Biochemist: What is the target, and where is the site?

Structural biologist: It is the ribosomal silencing factor RsfS from Eubacteriales. The site spans strands, loops and adjoining helices, mixing acidic and hydrophobic side chains.

Biochemist: The target sequence is: MLTDSKKLAMEIAKIIDDKKGQDICVLNIEHISSFADYFIIASGTSTRQVKAIADEIEDKLIEKGIFPDHKEGYDTGTWILLDYLSVVVHVFVEEERHFYNLERVWKDAINENIDKA

The starting antibody Fv is: VH: DVQLQESGPSLVKPSQTLSLTCSVTGDSINSGAWSWIRKFPGNRLEYMGYVSFLGPNFYNPSLKSRISITRDTSKNQYYLDLNSVTTEDTATYYCANRGGRYWGQGTLVTVSA VL: DIVLTQSPATLSVTPGNSVSLSCRASQSVSYRLHWYQQKSHESPRLLIKYASVLLSGIPSRFRGRGRGTRFRLSINSVETEDFGMYFCQQNYSDLATFGGGTKLEIK

Structure prediction before any mutation:
């Protein structure tokens, strides 16, 4: 089953929110990037929570037959990247997030709130 | 099509630095993660590390003091440098994307006096 | 390091028969177990991702199963093109590790 990039991004954002991830940011980068359509950036309060969030994303998506291309940074848990090709997920401990400040690097992205409709 | 190709010397002397290049065509190294893997005589595979554009890099702890993986996005190439080699570093070296779908053909590097 | 133990080390089989290869992990890797084939003088070829997902272009006679620490690769009705080495690989950890391989050879 093909999943629209926006639907996948919002589903991932909801999984993060259900796991109490903080400062969840869904960035539409379609207009400025050729390698991905969306970035999702979120924070956890500890390396344990960051790992738990990443695990939950993967577990939920695997149940739907959706697999990441790869995962980075899992062992340390200060910055985990899950690469779903069209959607790239970043989960940070808060201190690491401020250091890299990916939102500023991608400031021309369209920030899309978690659906409140 | 995505293609990866290793290049570099086939013979390196002990104590020198082994330097290899992976040239990538059909995809940009500006996204994803790009790995080096080696296969020893006797068919043992060892993951060496990866360079990532968007996330953290990684090096195998057993190699951490000797290994560097770098990239040149203008050439769409990434590189392996392995310092202070010994004969135990003799292996076939592969570049591959982190997901494992695309591999280079491999290059045999022999470390010998 | 997560150690992957493959068994048997060698399987001799007559084409047309079915085989099953085993991979055991020293700790749980969830579904993060992948299978590669490597023929002589070729690069590794990814066959199965996430324990059971066949890559496009891989014949349906290949099947993977397992979760956690115990995984199997089955080949139904082995064909002559299937002979070679088979490796399992995990990427649950940032340090990917490979099993020692199973050599599939003609009987």
């Amino acid at each position: 089953m093909l999943t629209d990039s926006k639907k996948l991004a919002m589903e991932i954002a909801k999984i993060i929110d259900d796991k109490k991830g903080q400062d969840i940011c869904v960035l539409n980068i379609e207009h400025i990037s050729s390698f991905a359509d969306y970035f999702i950036i979120a924070s956890g309060t500890s390396t344990r929570q960051v790992k738990a969030i990443a695990d939950e994303i993967e577990d939920k998506l695997i149940e739907k037959g959706i697999f990441p291309d790869h995962k980075e940074g899992y062992d340390t848990g200060t910055w985990i990247l899950l690469d779903y090709l069209s959607v790239v997920v970043h989960v940070f401990v808060e201190e690491e997030r401020h250091f890299y400040n990916l939102e500023r690097v991608w400031k021309d992205a369209i920030n899309e709130n978690i659906d409140k409709a | 099509d995505v293609q990866l190709q290793e290049s570099g010397p086939s013979l390196v002397k002990p104590s020198q630095t082994l330097s290899l290049t992976c040239s990538v065509t059909g995809d940009s190294i500006n996204s994803g993660a790009w790995s080096w893997i080696r296969k020893f005589p006797g068919n043992r595979l060892e993951y060496m590390g990866y360079v990532s554009f968007l996330g953290p890099n990684f090096y195998n702890p057993s190699l951490k003091s000797r290994i560097s993986i770098t990239r040149d996005t203008s050439k769409n190439q990434y590189y392996l440098d392995l310092n202070s080699v010994t004969t135990e570093d003799t292996a076939t070296y592969y570049c591959a994307n982190r997901g494992g779908r695309y591999w280079g053909q491999g290059t045999l590097v022999t470390v010998s006096a | 390091d997560i150690v992957l133990t493959q068994s048997p080390a060698t399987l001799s089989v007559t084409p047309g028969n079915s085989v099953s290869l085993s991979c055991r992990a020293s700790q749980s890797v969830s579904y993060r177990l992948h299978w590669y084939q490597q023929k002589s003088h070729e690069s590794p070829r990814l066959l199965i991702k996430y324990a059971s997902v066949l890559l496009s272009g891989i014949p349906s006679r290949f099947r993977g199963r397992g979760r956690g620490t115990r995984f199997r690769l089955s080949i139904n009705s082995v064909e002559t093109e299937d002979f070679g080495m088979y490796f399992c690989q995990q990427n649950y950890s940032d340090l990917a590790t490979f099993g020692g391989g199973t050599k599939l050879e003609i009987k």

How should I read the results?

Structural biologist: All structures and outcomes here are computed, not measured. Binder residues are marked HC for heavy chain or LC for light chain; all others are the target's. Numbering is sequential along each chain, with no antibody scheme.

Biochemist: Is complex formation favoured or disfavoured by LC N91V?

Structural biologist: Strongly favoured, in the prediction, and it carries forward. The starting design has no reliable placement, but this variant does. The CDR-L3 valine only grazes target Lys71, so direct contact hardly explains the gain.

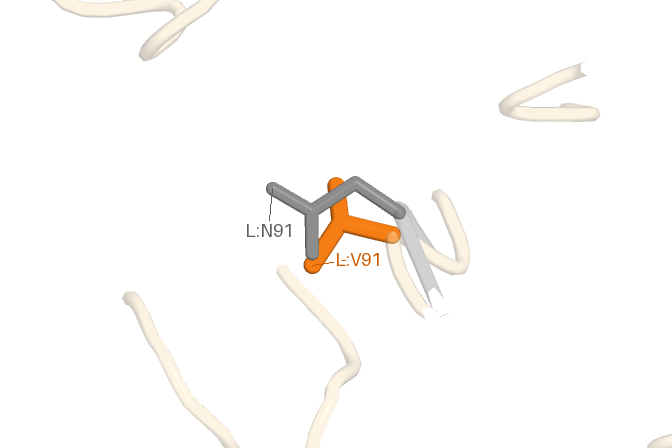
LC N91V, with no target residue near enough to draw; close-ups show old side chains in gray, new ones in orange and target residues in blue. In every panel, a dashed line is a polar contact in that particular model; a bond that most other predictions lack is treated as absent in the text.

Biochemist: Do HC F58T and G99A reduce the hold on the target?

Structural biologist: Yes, the predicted hold is much reduced. HC position 58 loses its light touch on Asp75, and HC Ala99, in CDR-H3, brushes Asp69 but no longer His70. Elsewhere, HC Ala33 stops packing against Glu72 and LC Ser93 loses its hydrogen bond to Asp75. Either mutation could be responsible.

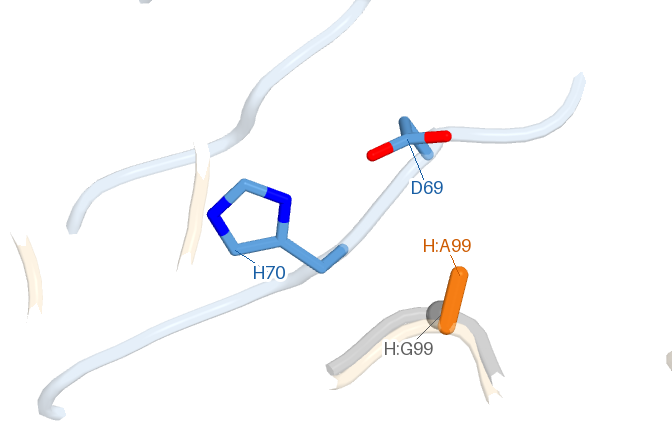
HC G99A with target Asp69 and His70.

Biochemist: Would ordering HC Y50N and P56I with LC Y50S give me a better binder?

Structural biologist: No, a far worse one is predicted, in a different pose. Beforehand, HC Tyr50 contacts Glu72 and Gly73, HC Pro56 rests against Glu72 and Trp79, and LC Tyr50 against Phe67 and Pro68. None of their replacements keeps a steady contact.

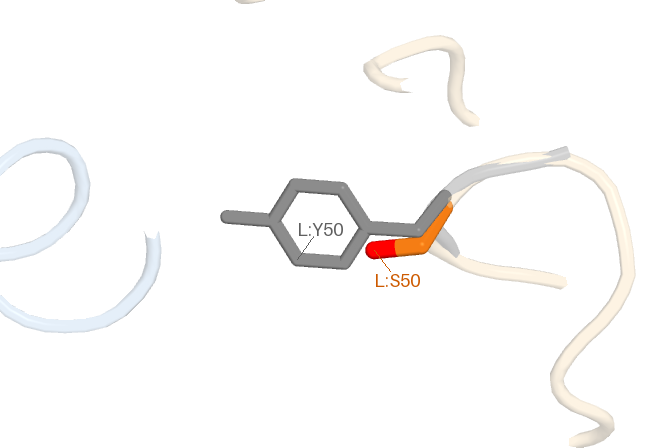
LC Y50S, with the old binder laid onto the new pose and no target residue near enough to draw.

Biochemist: Does HC Y50F favour complex formation?

Structural biologist: No, modelled formation is strongly disfavoured. Phenylalanine still lies against Glu72 but lacks the hydroxyl that bonds to the Gly73 backbone, suggesting that bond matters. HC Leu54 gains contact with Val88, while HC Ala33 loses Glu72 and LC Ser93 its bond to Asp75.

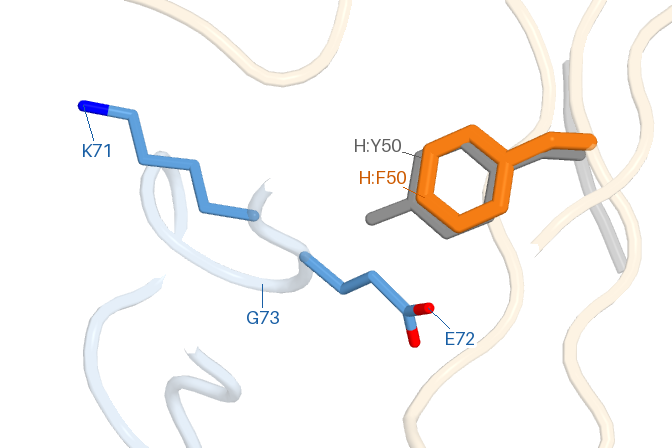
HC Y50F with target Lys71, Glu72 and Gly73.

Biochemist: Do LC Y92E and D94E loosen the hold?

Structural biologist: Yes, greatly, by prediction, leaving no reliable pose. In CDR-L3, LC Tyr92 normally hydrogen-bonds to Lys71 and Tyr74, and LC Asp94 to the backbone of Gly73, Tyr74 and Asp75. Losing the ring, adding negative charge or lengthening the acid could each spoil that fit.

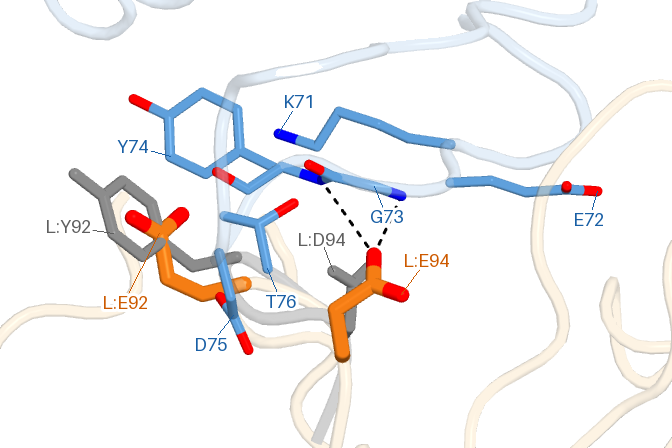
LC Y92E and D94E with target Lys71 through Thr76.

Biochemist: Would HC F53L give me a better binder?

Structural biologist: No, a roughly equivalent one is expected, so it is not kept. The CDR-H2 phenylalanine only skims Phe35, and leucine finds no steady partner, so there seems little to lose. HC Pro56 gains contact with Gly73.

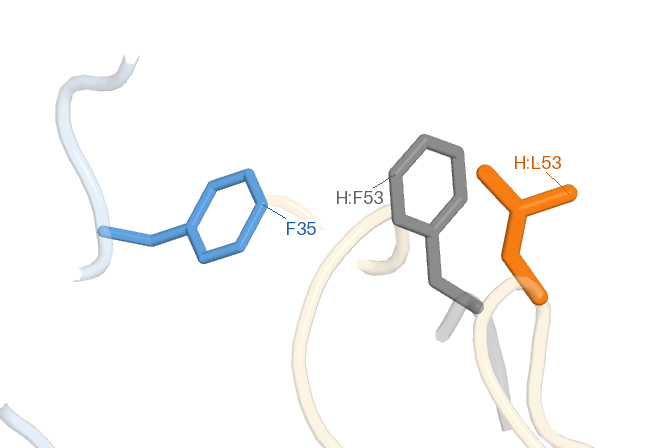
HC F53L with target Phe35.

Biochemist: Is complex formation favoured or disfavoured by HC Y50W with LC S93A and D94Q?

Structural biologist: Heavily disfavoured in the model, which cannot place the binder with confidence. The variant removes the HC Tyr50 hydroxyl that bonds to Gly73, the LC Ser93 hydroxyl that bonds to Asp75, and the LC Asp94 carboxylate that grips the same loop's backbone. That is probably too much polar anchoring to lose, though each mutation's share is unknown.

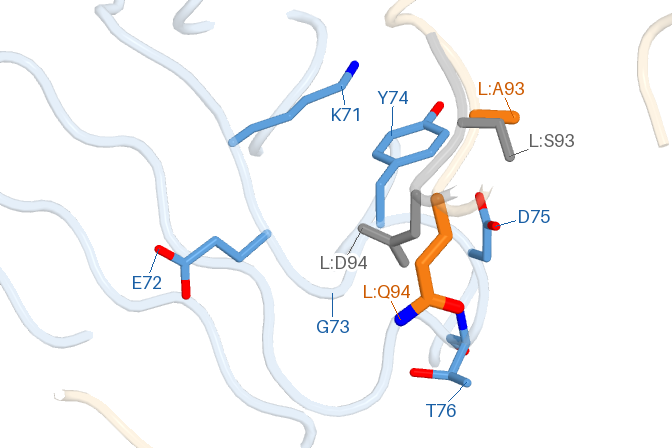
LC D94Q and S93A, laid onto the earlier design's pose, with target Lys71 through Thr76.

Biochemist: Do HC S52G, F53L and G99S together reduce the hold?

Structural biologist: No, the predicted hold becomes firmer, and all three join the best design so far. HC Ser52's hydrogen bond to Glu72 gives way to bonds from the backbones of HC Leu53 and HC Gly55. HC Leu53 now nestles against Phe35, Leu81 and Val88, HC Leu54 reaches Leu81, and HC Ser99 presses on Asp69. LC Arg32 gains a salt bridge to Asp55, though some other packing on Phe35 and Glu72 is lost. Since leucine alone changes little, glycine may let the loop settle differently.

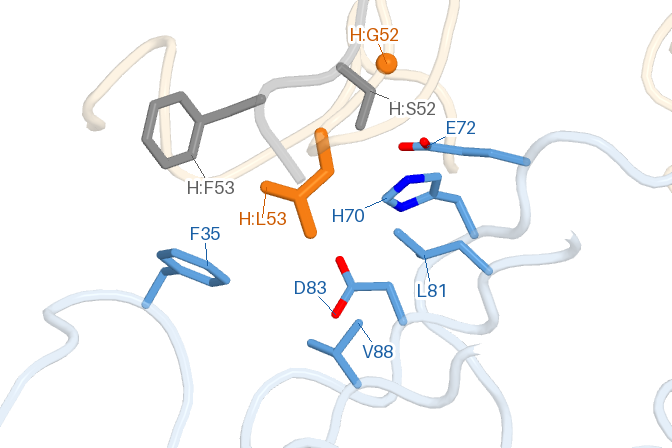
HC S52G and F53L with target Phe35, His70, Glu72, Leu81, Asp83 and Val88.

Biochemist: Would ordering LC Y50R give me a better binder than I have now?

Structural biologist: No, a much worse one is predicted, with no dependable pose. The CDR-L2 tyrosine lies against Phe67 and Pro68 and hydrogen-bonds to the Pro68 backbone. A flexible, charged arginine is probably a poor match for that nonpolar patch.

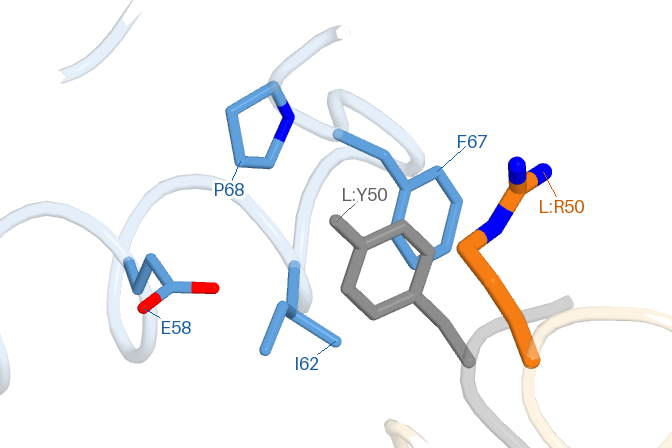
LC Y50R with target Glu58, Ile62, Phe67 and Pro68.

Biochemist: Do HC L53Y and S99G favour or disfavour the complex?

Structural biologist: They are computed to disfavour it. HC Tyr53 keeps Leu81, Val88 and the backbone bond to Glu72, but trades Phe35 for the polar His70 and Asp83. HC Gly99 only brushes Asp69 and His70. Losing either the hydrophobic contact or the serine's packing could account for it.

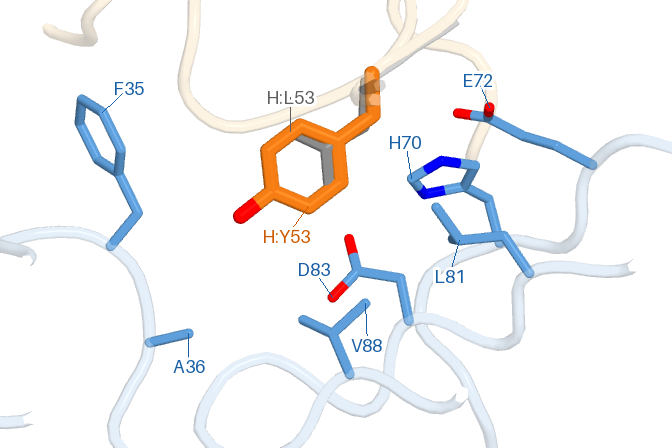
HC L53Y with target residues including Phe35, His70, Leu81, Asp83 and Val88.

Biochemist: Does LC D94P weaken the hold?

Structural biologist: Yes, the modelled hold falls sharply, and no convincing pose remains. Proline has neither a carboxylate to bond to the backbone of Gly73 through Asp75 nor a backbone NH to donate. The aspartate's network seems worth having even with the like charge of Asp75 nearby, though proline may also distort the loop.

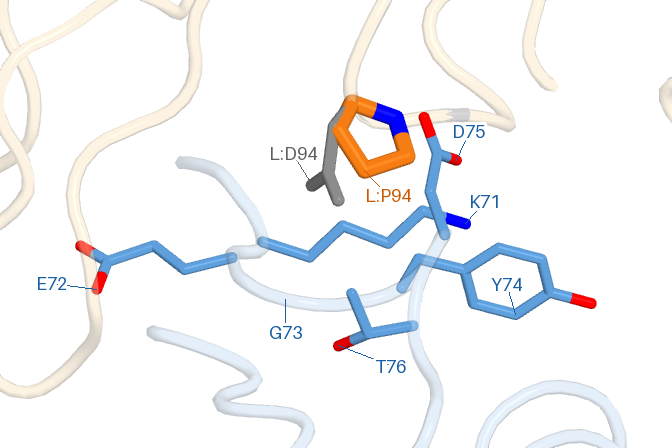
LC D94P, laid onto the earlier design's pose, with target Lys71 through Thr76.

Biochemist: Would HC G55N and S99D with LC S93N make a better binder?

Structural biologist: No, a worse one is expected, despite new contacts. HC Asn55 adds hydrogen bonds to Trp79, and LC Asn93 leans on Tyr74. But HC Asp99 puts a negative charge beside Asp69, LC Arg32 loses its salt bridge to Asp55, and LC Tyr50 loses its bond to Pro68. Those costs may outweigh the gains.

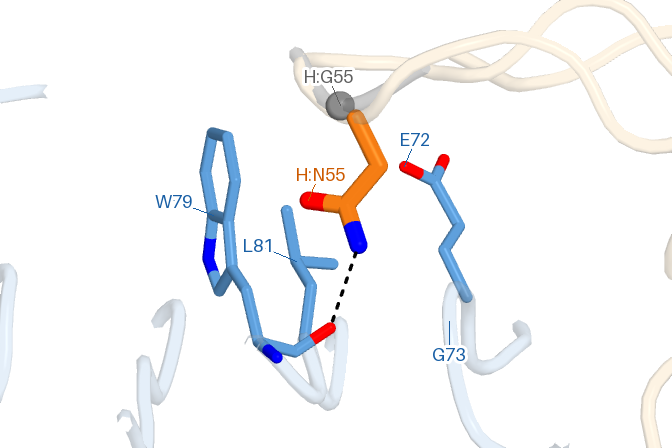
HC G55N with target Glu72, Gly73, Trp79 and Leu81.

Biochemist: Is formation favoured or disfavoured by HC L53F and S99G with LC V91N?

Structural biologist: Disfavoured, by prediction. HC Phe53 keeps leucine's partners and adds His70 and Asp83, while HC Gly99 and LC Asn91 make only glancing contact. LC Ser93 regains its bond to Asp75, but the links from HC Tyr50 to Gly73, HC Gly55 to Glu72 and LC Arg32 to Asp55 disappear. This variant differs from the start only by HC S52G yet has a defined pose, which suggests the glycine helps in its own right.

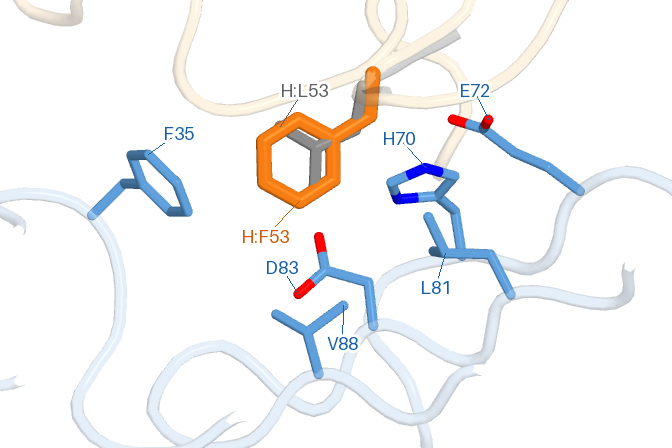
HC L53F with target Phe35, His70, Glu72, Leu81, Asp83 and Val88.

Biochemist: Do HC G52L and S99N with LC Y50R reduce the hold?

Structural biologist: Yes, severely in the model, and the placement becomes uncertain. Leucine may crowd Glu72, which HC Gly52 only skims, and the serine against Asp69 is replaced. But LC Y50R is very damaging alone, so this says little about the other two.

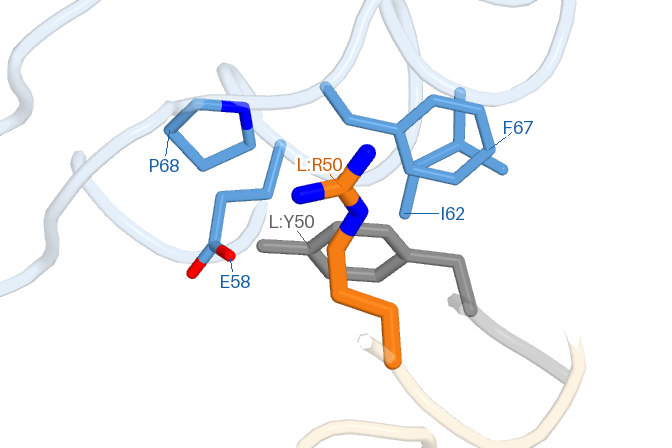
LC Y50R with target Glu58, Ile62, Phe67 and Pro68.

Biochemist: Would ordering LC R32T and S93K give me a better binder?

Structural biologist: Yes, a better one is predicted, and both carry forward. In CDR-L1, LC Arg32 forms salt bridges with Asp55, Glu58 and Asp59 but sits near the positive Lys71; threonine merely grazes Glu58. LC Lys93, like the serine, hardly meets Tyr74 and Asp75. The contacts don't readily explain the gain. Less repulsion from Lys71, or a positive charge near Asp75, might contribute.

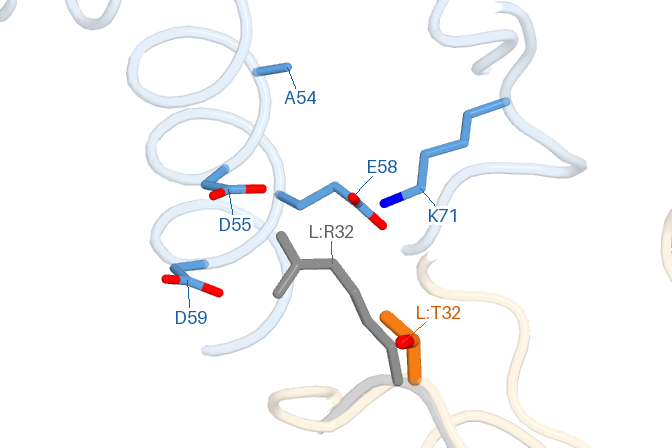
LC R32T with target Ala54, Asp55, Glu58, Asp59 and Lys71.

Biochemist: Does LC Y50W favour or disfavour complex formation?

Structural biologist: It disfavours it in the prediction. Tryptophan keeps both the packing against Phe67 and Pro68 and the bond to the Pro68 backbone, so the contacts leave the loss unexplained. The larger ring may fit less comfortably.

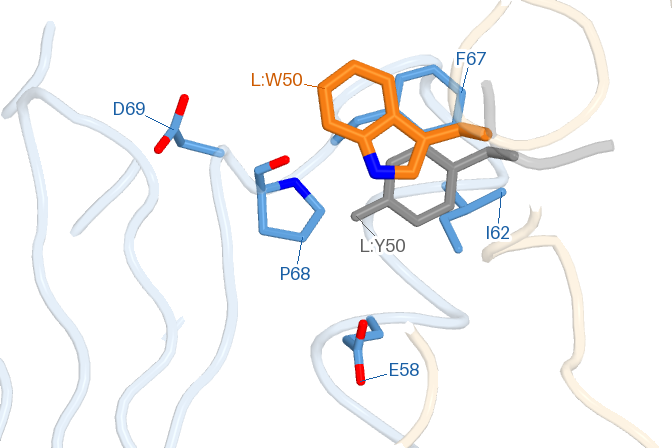
LC Y50W with target Glu58, Ile62, Phe67, Pro68 and Asp69.

Biochemist: Do HC Y50W and L54N with LC K93S loosen the hold?

Structural biologist: Yes, the expected hold is far weaker, with no trustworthy pose. HC Leu54 normally sits among Phe35, Phe39, Trp79 and Leu81, a hydrophobic cluster unlikely to suit asparagine. The HC Tyr50 hydroxyl and the LC Lys93 charge go too, so no single mutation can be blamed.

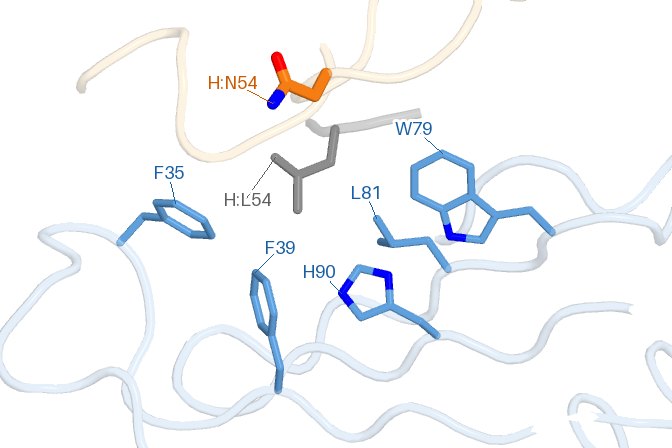
HC L54N, laid onto the earlier design's pose, with target Phe35, Phe39, Trp79, Leu81 and His90.

Biochemist: Would HC N30F and S99K with LC Y50M give me a better binder?

Structural biologist: No, a far worse one by prediction, again without a settled placement. HC Asn30, in CDR-H1, only brushes Phe35 to begin with. Lysine could complement Asp69 but may be too long for the serine's place, and methionine lacks the ring and hydroxyl that LC Tyr50 presents to Phe67 and Pro68. Their effects cannot be separated.

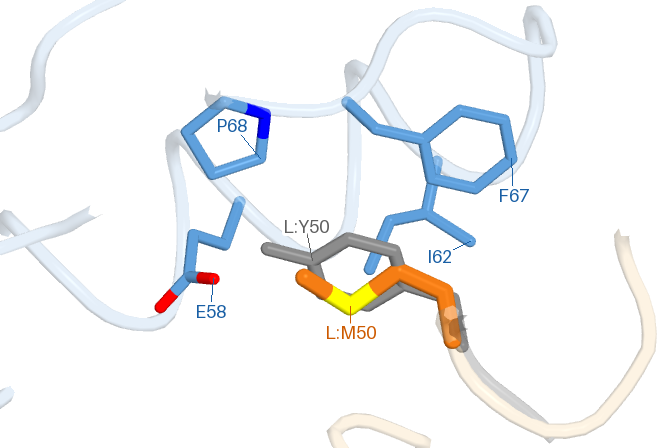
LC Y50M, laid onto the earlier design's pose, with target Glu58, Ile62, Phe67 and Pro68.

Biochemist: Which design is best overall?

Structural biologist: The one carrying HC S52G, F53L and G99S with LC R32T, N91V and S93K. It is predicted to bind far better than the start, with a confidently modelled interface. Its sequence is: VH: DVQLQESGPSLVKPSQTLSLTCSVTGDSINSGAWSWIRKFPGNRLEYMGYVGLLGPNFYNPSLKSRISITRDTSKNQYYLDLNSVTTEDTATYYCANRSGRYWGQGTLVTVSA VL: DIVLTQSPATLSVTPGNSVSLSCRASQSVSYTLHWYQQKSHESPRLLIKYASVLLSGIPSRFRGRGRGTRFRLSINSVETEDFGMYFCQQVYKDLATFGGGTKLEIK

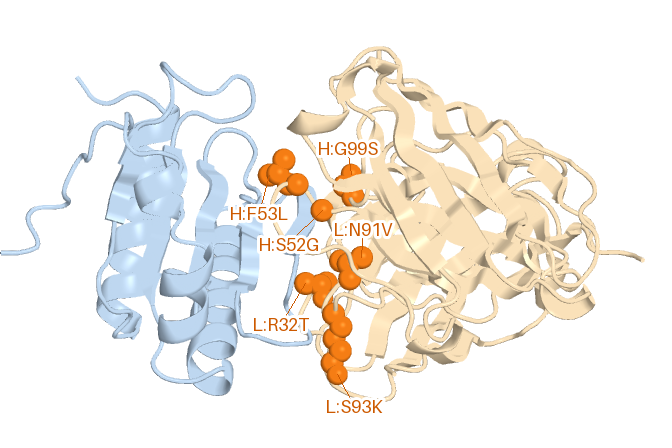
The whole final complex, with the target in pale blue, the binder in pale orange and side chains that differ from the start as orange spheres.

Biochemist: So what does this target want from a binder?

Structural biologist: The predictions favour hydrogen bonds along Lys71 through Asp75, many involving backbone. They come from HC Tyr50, HC Arg98, LC Tyr92, LC Asp94 and the CDR-H2 backbone, apparently helped by glycine at HC position 52. They also favour covering two hydrophobic patches: HC Leu53 and Leu54 on the cluster around Phe35 and Leu81, and LC Tyr50 on Phe67 and Pro68. LC Val91 helps with little direct contact, while HC Ser99, LC Thr32 and LC Lys93 are supported only in combination.

They argue against replacing either chain's Tyr50, even with another aromatic, or giving up LC Asp94. More tentatively, they disfavour a polar residue at HC position 54 and an acid facing Asp69. Extra contacts alone are no guarantee of better predicted binding, and the salt bridges to the acidic helix appear dispensable.